# Substitutions in an antibody Fv directed at a PEGA domain

The surface covered by the binder is a patch of loops and strands on a PEGA domain-containing protein from Massilia arenosa. Prolines, a tryptophan and aliphatic side chains offer nonpolar surface, with basic and polar residues alongside. All structures and effects on binding described here are computed estimates, and none has been tested experimentally.

Target sequence: MSKGSGNAVAKSASKPVAKTGRVSLAVLPWGSVTVDGASKGVTPPLKTLNLAPGRHEIKITNPAYAPYTATVTVDEGKTVTVARNFAAPN

Starting Fv: VH: QVQLVQSGAEVKKPGSSVKVSCKSSGGTFNTLAVSWVRQAPGQGLDWMGGIYPYYDYKAYAQKFQGRVTISADIFSNTAYMELNSLTSEDTAVYFCAREVFLHGSFAMDVWGQGTTVTVSS VL: QSALTQPPAVSGTPGQRVTISCSGSDSNIGDSDVNWYQQFPGTAPKLLIYSDDYRPSVVPDRFSGSKSGTSASLAISGLQSEDEAEYYCAAFDNDLREYVFGGGTQLTVL

Structure prediction before any mutation:
């Protein structure tokens, strides 16, 4: 188990790095992202989130369109995609 | 062709504020996204934040959160960056840059000429 | 202190090929596109490469970008004296939610 950025494991008897899964965001034209009620920024440029394993509610808003909400299950070491093309015909 | 013209150099005292302007010509501001990047003498580039007026969205680097305010006036095609509580460590050249969306990400394709801000007692 | 690591200096002679490395992490170079900027002394940076390996039409084709994993590279073939400048890589960092720049690389043409 290793995961990427910023979490480089210290050697020897250091505390374990917290395990996460990843959410990949594919939103057109753009959206403001909230995860479990906490703002995460705007996609793009935000493209990925590292989240604790378990269920998460992801809300994506764009004031020109109705809000989009997805519930995803994040598994340790895996990636789930949240995609929304707001501009596509229904 | 889009050009960005920034306000002139400023000399400031510690504890004061500075507001730098960045006027766009050759393009409409309602499609303009602007980043602010500073460069201290002999140092590298440091992203401060950006504004996307069409999205009604602003972002600030954590290092500057609470001291920087970025704004825009779409009628004058001008973006602004205000930095408060200045110290000598804020002496730098401040650049604005237009961001364009290319192949799924933003790039800073047009830069202003830079505004030198000197903070001295 | 930069999230992206570049060598502080590289050098070459006219006609040579040089490369400038940029090392990051999964949250930036791994997940986001890399841009490169060229800066001459006393001037603003200019966009040199965007989206890892795309080149604006005004940039000579002897400049090229590449990316592998969490590292990116700028290559300059047919080195010319006019290429003497500072070069910066940049990417969006998905954990910090900020754009990050490398520390810069001074290219000297001997």
């Amino acid at each position: 188990m290793s995961k990427g950025s910023g979490n480089a494991v210290a050697k020897s008897a250091s505390k374990p790095v917290a395990k996460t899964g990843r959410v990949s965001l594919a939103v057109l034209p753009w959206g403001s992202v909230t995860v479990d009620g906490a703002s995460k920024g705007v996609t793009p440029p935000l493209k990925t989130l590292n989240l604790a394993p378990g269920r998460h509610e992801i809300k994506i808003t764009n004031p020109a369109y109705a809000p989009y909400t997805a519930t995803v299950t994040v598994d340790e070491g895996k990636t789930v995609t949240v995609a929304r093309n707001f501009a596509a015909p229904n | 062709q889009v050009q960005l013209v920034q306000s002139g150099a400023e000399v400031k005292k510690p504890g004061s504020s500075v507001k730098v302007s960045c006027k766009s010509s050759g393009g409409t501001f309602n499609t303009l996204a602007v980043s602010w990047v500073r460069q201290a003498p002999g140092q590298g580039l440091d992203w401060m934040g950006g504004i996307y007026p069409y999205y009604d969205y602003k972002a600030y680097a954590q290092k500057f959160q609470g001291r920087v305010t970025i704004s825009a006036d779409i009628f004058s095609n001008t973006a602004y960056m205000e930095l408060n509580s200045l110290t000598s460590e804020d002496t730098a050249v401040y650049f604005c840059a237009r961001e364009v969306f290319l192949h799924g990400s933003f790039a800073m394709d047009v830069w202003g000429q830079g505004t030198t801000v000197t903070v001295s007692s | 202190q930069s999230a992206l690591t570049q060598p502080p200096a590289v050098s070459g002679t006219p006609g040579q090929r040089v490369t400038i490395s940029c090392s990051g992490s999964d949250s930036n170079i791994g997940d986001s596109d890399v841009n490169w900027y060229q800066q001459f002394p006393g001037t603003a940076p200019k966009l040199l490469i965007y989206s890892d390996d795309y080149r604006p039409s005004v940039v000579p084709d002897r400049f090229s970008g590449s990316k592998s994993g969490t590292s990116a590279s700028l290559a300059i073939s047919g080195l010319q004296s006019e290429d003497e400048a500072e070069y910066y890589c940049a990417a969006f960092d998905n954990d910090l939610r900020e754009y990050v720049f490398g520390g810069g690389t001074q290219l000297t043409v001997l």

Heavy- and light-chain residues carry the prefixes H: and L:, target residues have no prefix, and numbering is sequential along each chain. Each round is compared with the template, the best design up to that point.

In the starting model, H:Y55 rests on W30 and H:Y57 on V42, while H:F101, H:F106, L:F92 and L:Y99 gather around P44, P45 and L46. L:D31 and L:D33 form salt bridges with R22 and K47, respectively, and L:N94 hydrogen-bonds to the backbone of K47 and T48.

## Round 1: L:F92G + L:D95Y

The L:F92G + L:D95Y variant is predicted to be a far worse binder than the template. In CDR-L3, L:F92 lies against P45 and L46, and L:D95 hydrogen-bonds to N50. The variant has no reliable docking arrangement, so its contacts are unknown. Glycine removes the ring and tyrosine replaces a small acid with a bulky aromatic, either of which could be responsible.

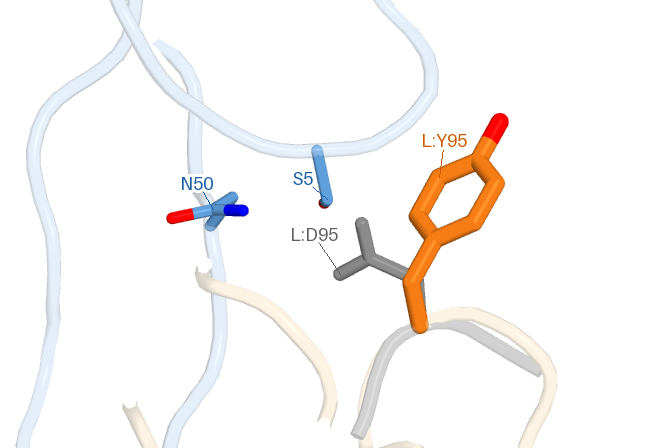
L:D95Y near target S5 and N50, overlaid on the template pose, with the old side chain gray, the new one orange and target residues blue. Here and below, any dashes link polar atoms that lie close in one sampled model; some don't hold up in repeat predictions, and the text doesn't count them.

## Round 2: H:H103K + L:N94D

According to the structural model, H:H103K + L:N94D greatly decreases binding. H:H103, in CDR-H3, has no persistent target contact, whereas L:N94 both hydrogen-bonds to and packs against K47 and T48. No convincing pose emerges for the variant. Aspartate lacks the amide hydrogens that can bond to backbone carbonyls, a plausible cost, although the added lysine may also matter.

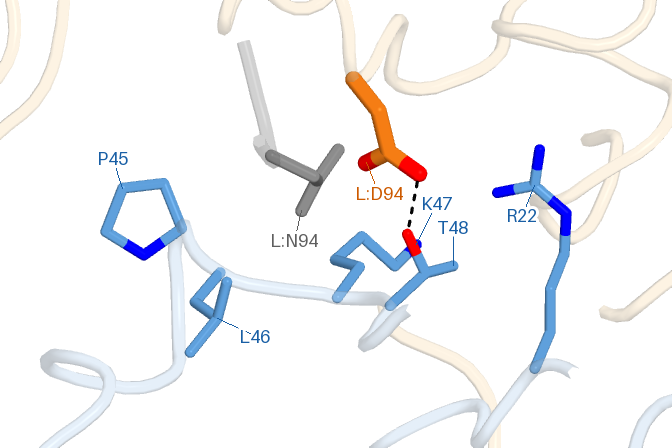
L:N94D with target R22 and P45 through T48.

## Round 3: H:Y52R + H:F101W

When H:Y52R + H:F101W is modeled, the complex is stabilized. In CDR-H2, H:Y52 makes no lasting contact, and the arginine only grazes P44 and P45. H:W101 covers P44 as the phenylalanine does, while L:N94 stops packing on K47. The larger indole may suit the flat proline ring, but the benefit cannot be assigned to either substitution. Both enter the template.

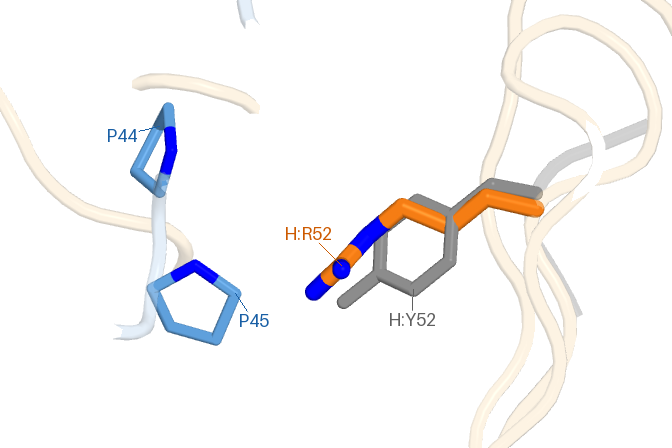
H:Y52R with target P44 and P45.

## Round 4: L:S32N

When L:S32N is introduced into the template, predicted binding declines sharply. This CDR-L1 serine has no consistent contact with the target, yet the asparagine variant cannot be placed with confidence. The contacts do not explain the loss.

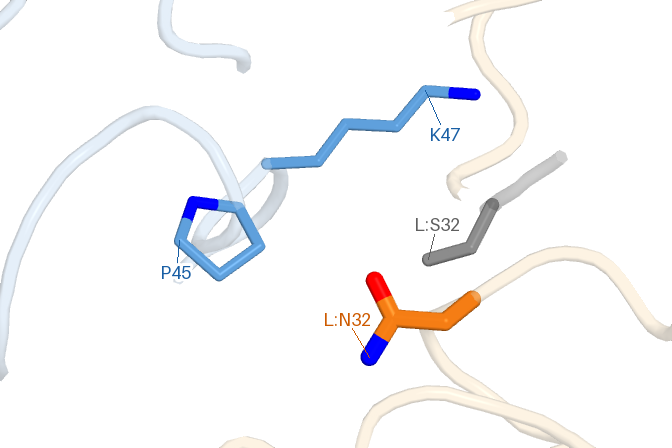
L:S32N with target P45 and K47.

## Round 5: H:F106Y + L:F92W

Incorporating H:F106Y + L:F92W is expected to reduce affinity severely. H:F106, in CDR-H3, sits on P44 and P45, and L:F92 on P45 and L46. The variant lacks a well-defined pose. Both rings grow around the same proline, so crowding in this template is possible, although one substitution alone could account for the result.

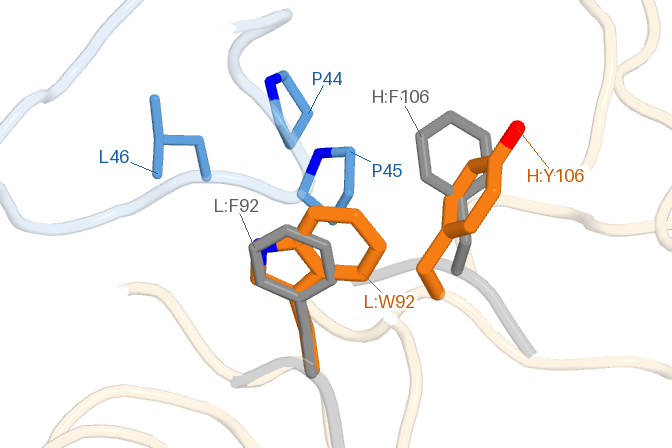
H:F106Y + L:F92W with target P44, P45 and L46, overlaid on the template pose.

## Round 6: L:D31N + L:N94S

The prediction is that L:D31N + L:N94S greatly weakens binding. L:D31 pairs with R22 and hydrogen-bonds to T48, while L:N94 holds the backbone of K47 and T48 and touches L46. Docking of the variant is unresolved. Removing the charge and shortening the backbone-binding side chain may loosen the grip on T48 from both light-chain loops.

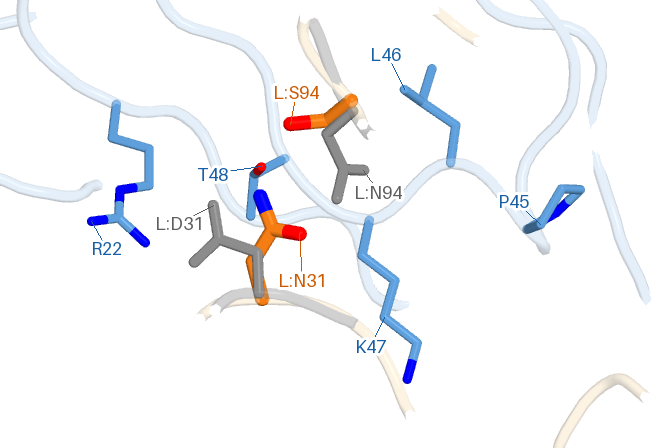
L:D31N + L:N94S with target R22 and P45 through T48, overlaid on the template pose.

## Round 7: H:Y55L + L:F92Y

The H:Y55L + L:F92Y variant is computed to be a worse binder than the template. Leucine still meets W30 from CDR-H2, and L:Y92 still meets P45 and L46, but the pose shifts and L:N94 loses contact with L46. The cost may come from giving up an aromatic partner for W30 or from placing a hydroxyl beside nonpolar residues.

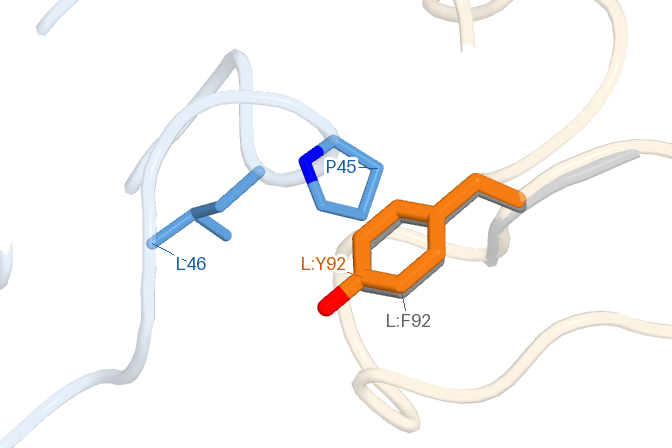
L:F92Y with target P45 and L46, with the template laid onto the new pose.

## Round 8: L:F92W

According to the structural model, L:F92W alone greatly decreases binding. The phenylalanine packs against P45 and L46, whereas the tryptophan variant finds no dependable pose. This substitution is therefore sufficient for a loss like that of round 5, perhaps because the indole does not fit the present arrangement of the loops.

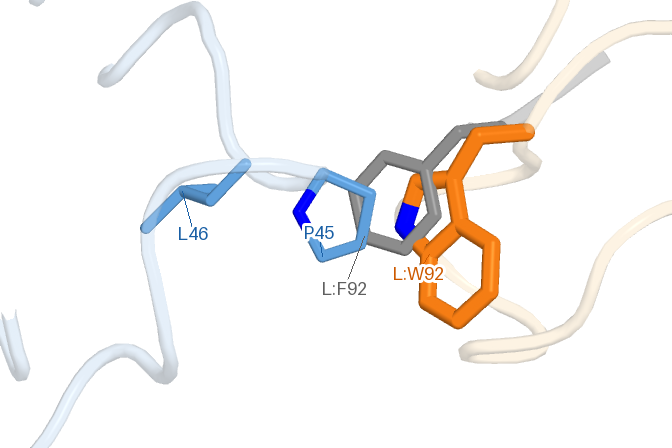
L:F92W with target P45 and L46.

## Round 9: L:D31N

When L:D31N is modeled alone, the complex is destabilized. Asparagine remains against T48 but keeps neither the hydrogen bond to it nor the salt bridge with R22. H:W101 gains contact with L28, apparently without compensating. In this setting the amide seems to find no replacement for the polar interactions of the acid.

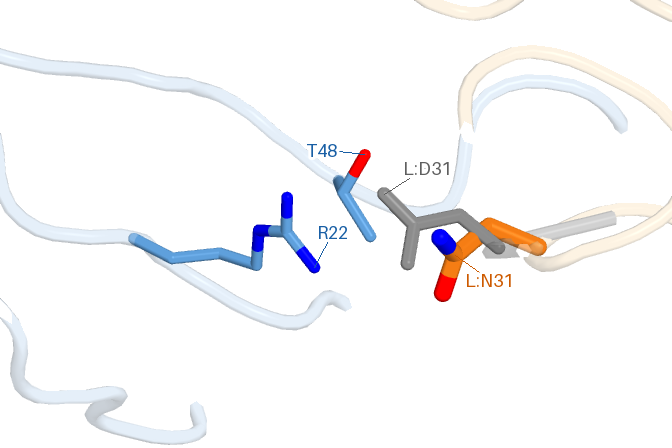
L:D31N with target R22 and T48.

## Round 10: H:Y55F + L:D33A

When H:Y55F + L:D33A is introduced, predicted binding holds roughly steady. Alanine forfeits the K47 salt bridge, and the pose shifts. H:F55 retains W30, adds target S32 and P63, and hydrogen-bonds to S39 through its own backbone. H:Y54 reaches P63, and H:Y57 moves from V42 to S39 and K40, while H:F106 leaves P44 and L:D31 loses its salt bridge with R22. New CDR-H2 contacts appear to offset the losses, and the template is unchanged.

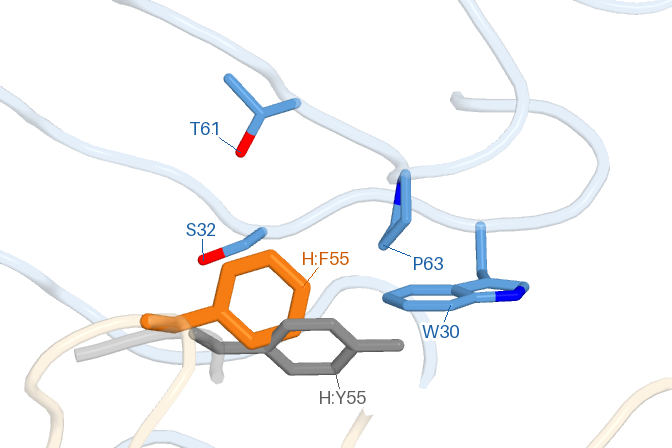
H:Y55F with target W30, S32, T61 and P63, with the template laid onto the new pose.

## Round 11: H:R52S + L:Y99R

Incorporating H:R52S + L:Y99R is expected to reduce affinity severely. H:R52 only brushes P44 and P45, whereas L:Y99, in CDR-L3, lies on P45. The model cannot settle on a pose for the variant. Replacing a proline-packing ring with a cation near a basic surface is a plausible cause, but the serine is not tested separately.

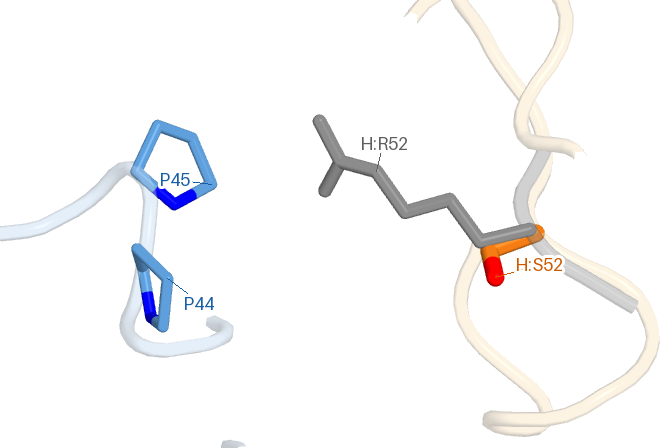
H:R52S with target P44 and P45, overlaid on the template pose.

## Round 12: L:N94T + L:R97M

The prediction is that L:N94T + L:R97M greatly weakens binding. L:R97 packs against K40 despite their like charges, so methionine would remove a potential repulsion. Threonine, however, replaces the amide that binds the backbone of K47 and T48, and no credible pose remains. Aspartate, serine and threonine at L:94 all accompany large losses, suggesting a need for asparagine, although each comes with a second substitution.

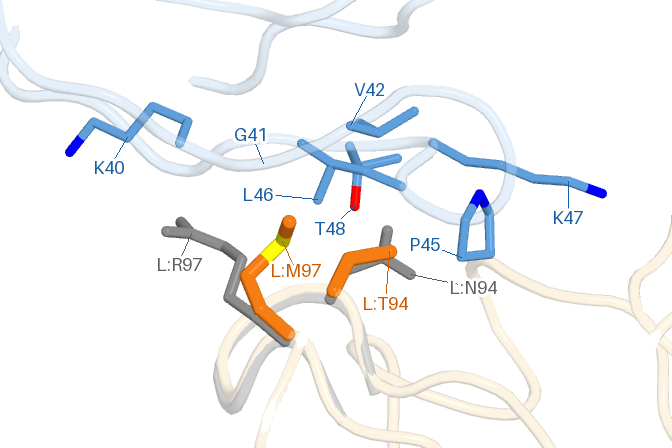
L:N94T + L:R97M with target K40 through V42 and P45 through T48, overlaid on the template pose.

## Round 13: L:D31N + L:S32N

The L:D31N + L:S32N variant is predicted to be a better binder than the template, and both substitutions are kept. The pose shifts. L:N31 exchanges the R22 salt bridge for a hydrogen bond, and its main chain bonds to T48, including to that residue's backbone. L:N32 binds the K47 backbone, which L:N94 releases. H:R52 and H:Y57 now reach W30, H:Y55 reaches A64, and the charge of L:R97 no longer lies close to that of K40.

Each substitution is unfavorable alone on the same template (rounds 4 and 9). Together they appear to support a different seating of CDR-L1 along the target backbone.

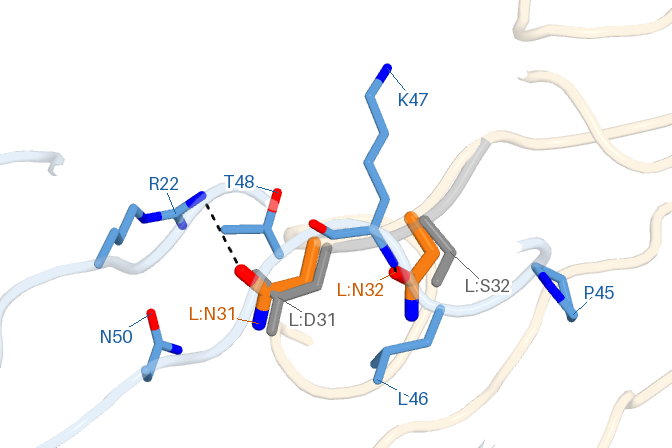
L:D31N + L:S32N with target R22, P45 through T48 and N50, with the template laid onto the new pose.

## Round 14: L:D26Y + L:R97H

According to the structural model, L:D26Y + L:R97H decreases binding. In CDR-L1, L:D26 has only a glancing contact with N50, and the tyrosine instead meets P16. Histidine stays against K40 but loses the hydrogen bond that L:R97 now makes to the S39 backbone, while L:N31 gains one to N50. The shorter reach of histidine may be the cost, though the tyrosine could contribute.

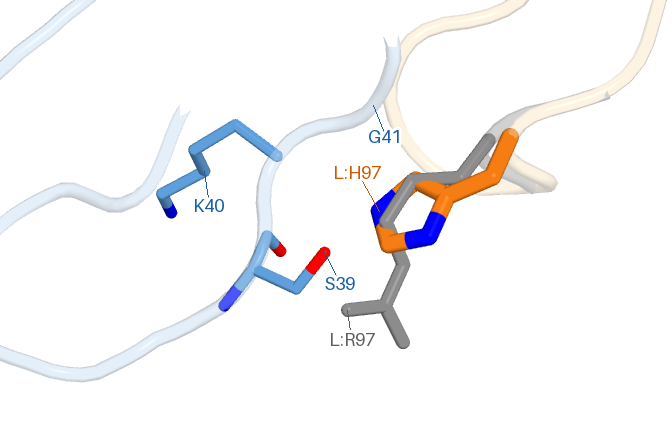
L:R97H with target S39, K40 and G41.

## Round 15: L:F92W

When L:F92W is modeled on the current template, the complex is stabilized, and the substitution is retained. Tryptophan packs on P45 and L46 just as phenylalanine does, so the contacts alone do not explain the gain. The template differs from that of round 8 only by the CDR-L1 asparagine pair, suggesting that the shifted pose lets the larger ring fit.

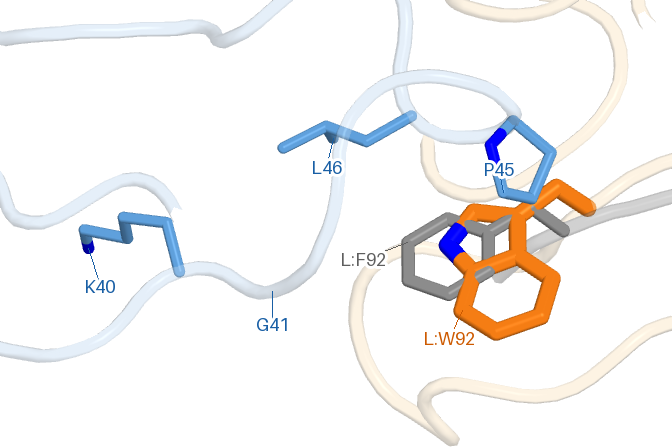
L:F92W with target K40, G41, P45 and L46.

## Round 16: H:G104D + H:F106Y

When H:G104D + H:F106Y is introduced, predicted binding improves, and both substitutions are carried forward. H:G104 only skims K47, the aspartate makes no stable contact, and H:Y106 keeps the packing on P44 and P45. An acid near a basic surface or the added hydroxyl might help, but no new contact accounts for the gain.

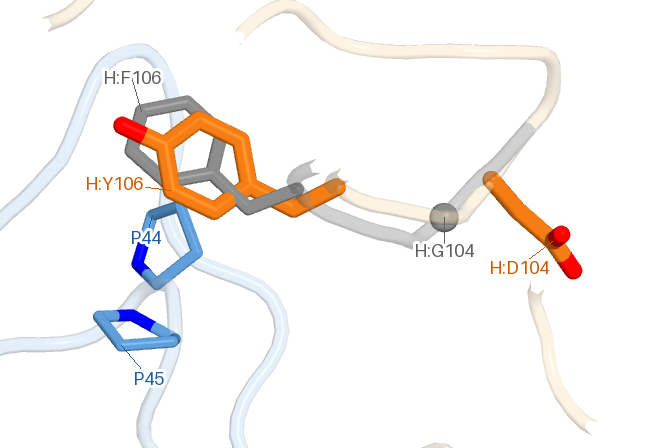
H:G104D + H:F106Y with target P44 and P45.

## Round 17: H:W101Y + L:N31D

Incorporating H:W101Y + L:N31D is expected to reduce affinity. H:W101 spans L28 and P44 and hydrogen-bonds to the P29 backbone, whereas tyrosine keeps only L28. L:D31 restores the R22 salt bridge and bonds to N50, but the main-chain pairing with T48 is lost, and L:W92 leaves L46. The recovered charge pair apparently does not make up for the lost packing and backbone bonds.

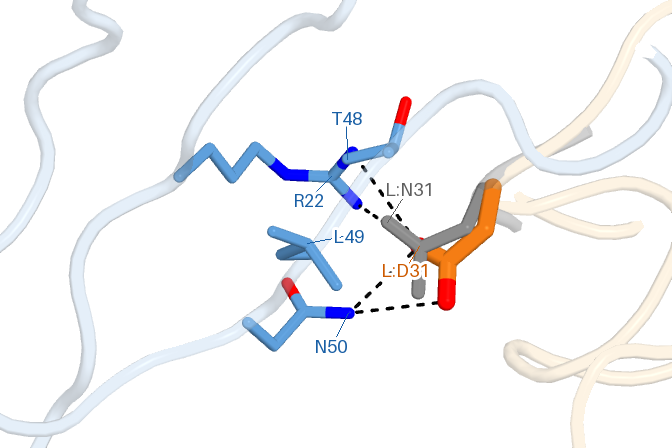
L:N31D with target R22, T48, L49 and N50.

## Round 18: H:Y57I + H:S105G

The prediction is that H:Y57I + H:S105G strengthens binding, and both substitutions are adopted. Isoleucine keeps the tyrosine's contact with W30 but gives up V42, which H:R52 takes over. L:R97 loses a hydrogen bond to S39. Neither residue at H:105 steadily touches the target. The smaller side chain may make room for the arginine, or glycine may relax CDR-H3.

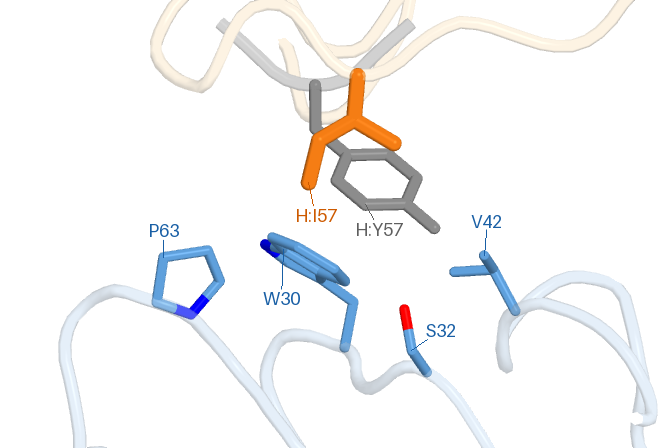
H:Y57I with target W30, S32, V42 and P63.

## The resulting design

The round 18 variant is the best overall, with a confidently modeled interface and far better predicted binding than the starting Fv. It carries H:Y52R + H:Y57I + H:F101W + H:G104D + H:S105G + H:F106Y + L:D31N + L:S32N + L:F92W.

Final Fv: VH: QVQLVQSGAEVKKPGSSVKVSCKSSGGTFNTLAVSWVRQAPGQGLDWMGGIRPYYDIKAYAQKFQGRVTISADIFSNTAYMELNSLTSEDTAVYFCAREVWLHDGYAMDVWGQGTTVTVSS VL: QSALTQPPAVSGTPGQRVTISCSGSDSNIGNNDVNWYQQFPGTAPKLLIYSDDYRPSVVPDRFSGSKSGTSASLAISGLQSEDEAEYYCAAWDNDLREYVFGGGTQLTVL

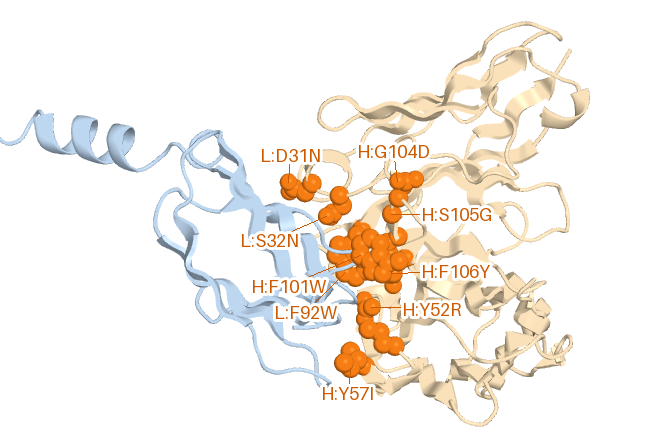
The final complex, with the target pale blue, the binder pale orange and side chains that differ from the start as orange spheres.

## What the predictions favor at this target

The predictions favor aromatic rings around P44, P45 and L46, supplied by H:W101, H:Y106, L:W92 and L:Y99, with H:W101 also reaching L28 and the P29 backbone. W30 takes mixed aromatic and aliphatic packing from H:Y55, H:I57 and H:R52, and the arginine also covers V42 and bonds to the P44 backbone.

Along K47 and T48, the preference is for neutral amides that bind the target backbone, with asparagine at L:31, L:32 and L:94. R22 can be met by hydrogen bonds without a salt bridge. L:D33 pairs with K47, although a variant lacking it fares about as well, and L:R97 reaches the S39 backbone despite the neighboring K40.

The predictions caution against replacing L:N94, removing the ring at L:92 or L:99, or shrinking H:W101, though this evidence comes from paired substitutions. The clearest things to avoid are introducing either CDR-L1 asparagine without the other and placing tryptophan at L:92 before that pair is present.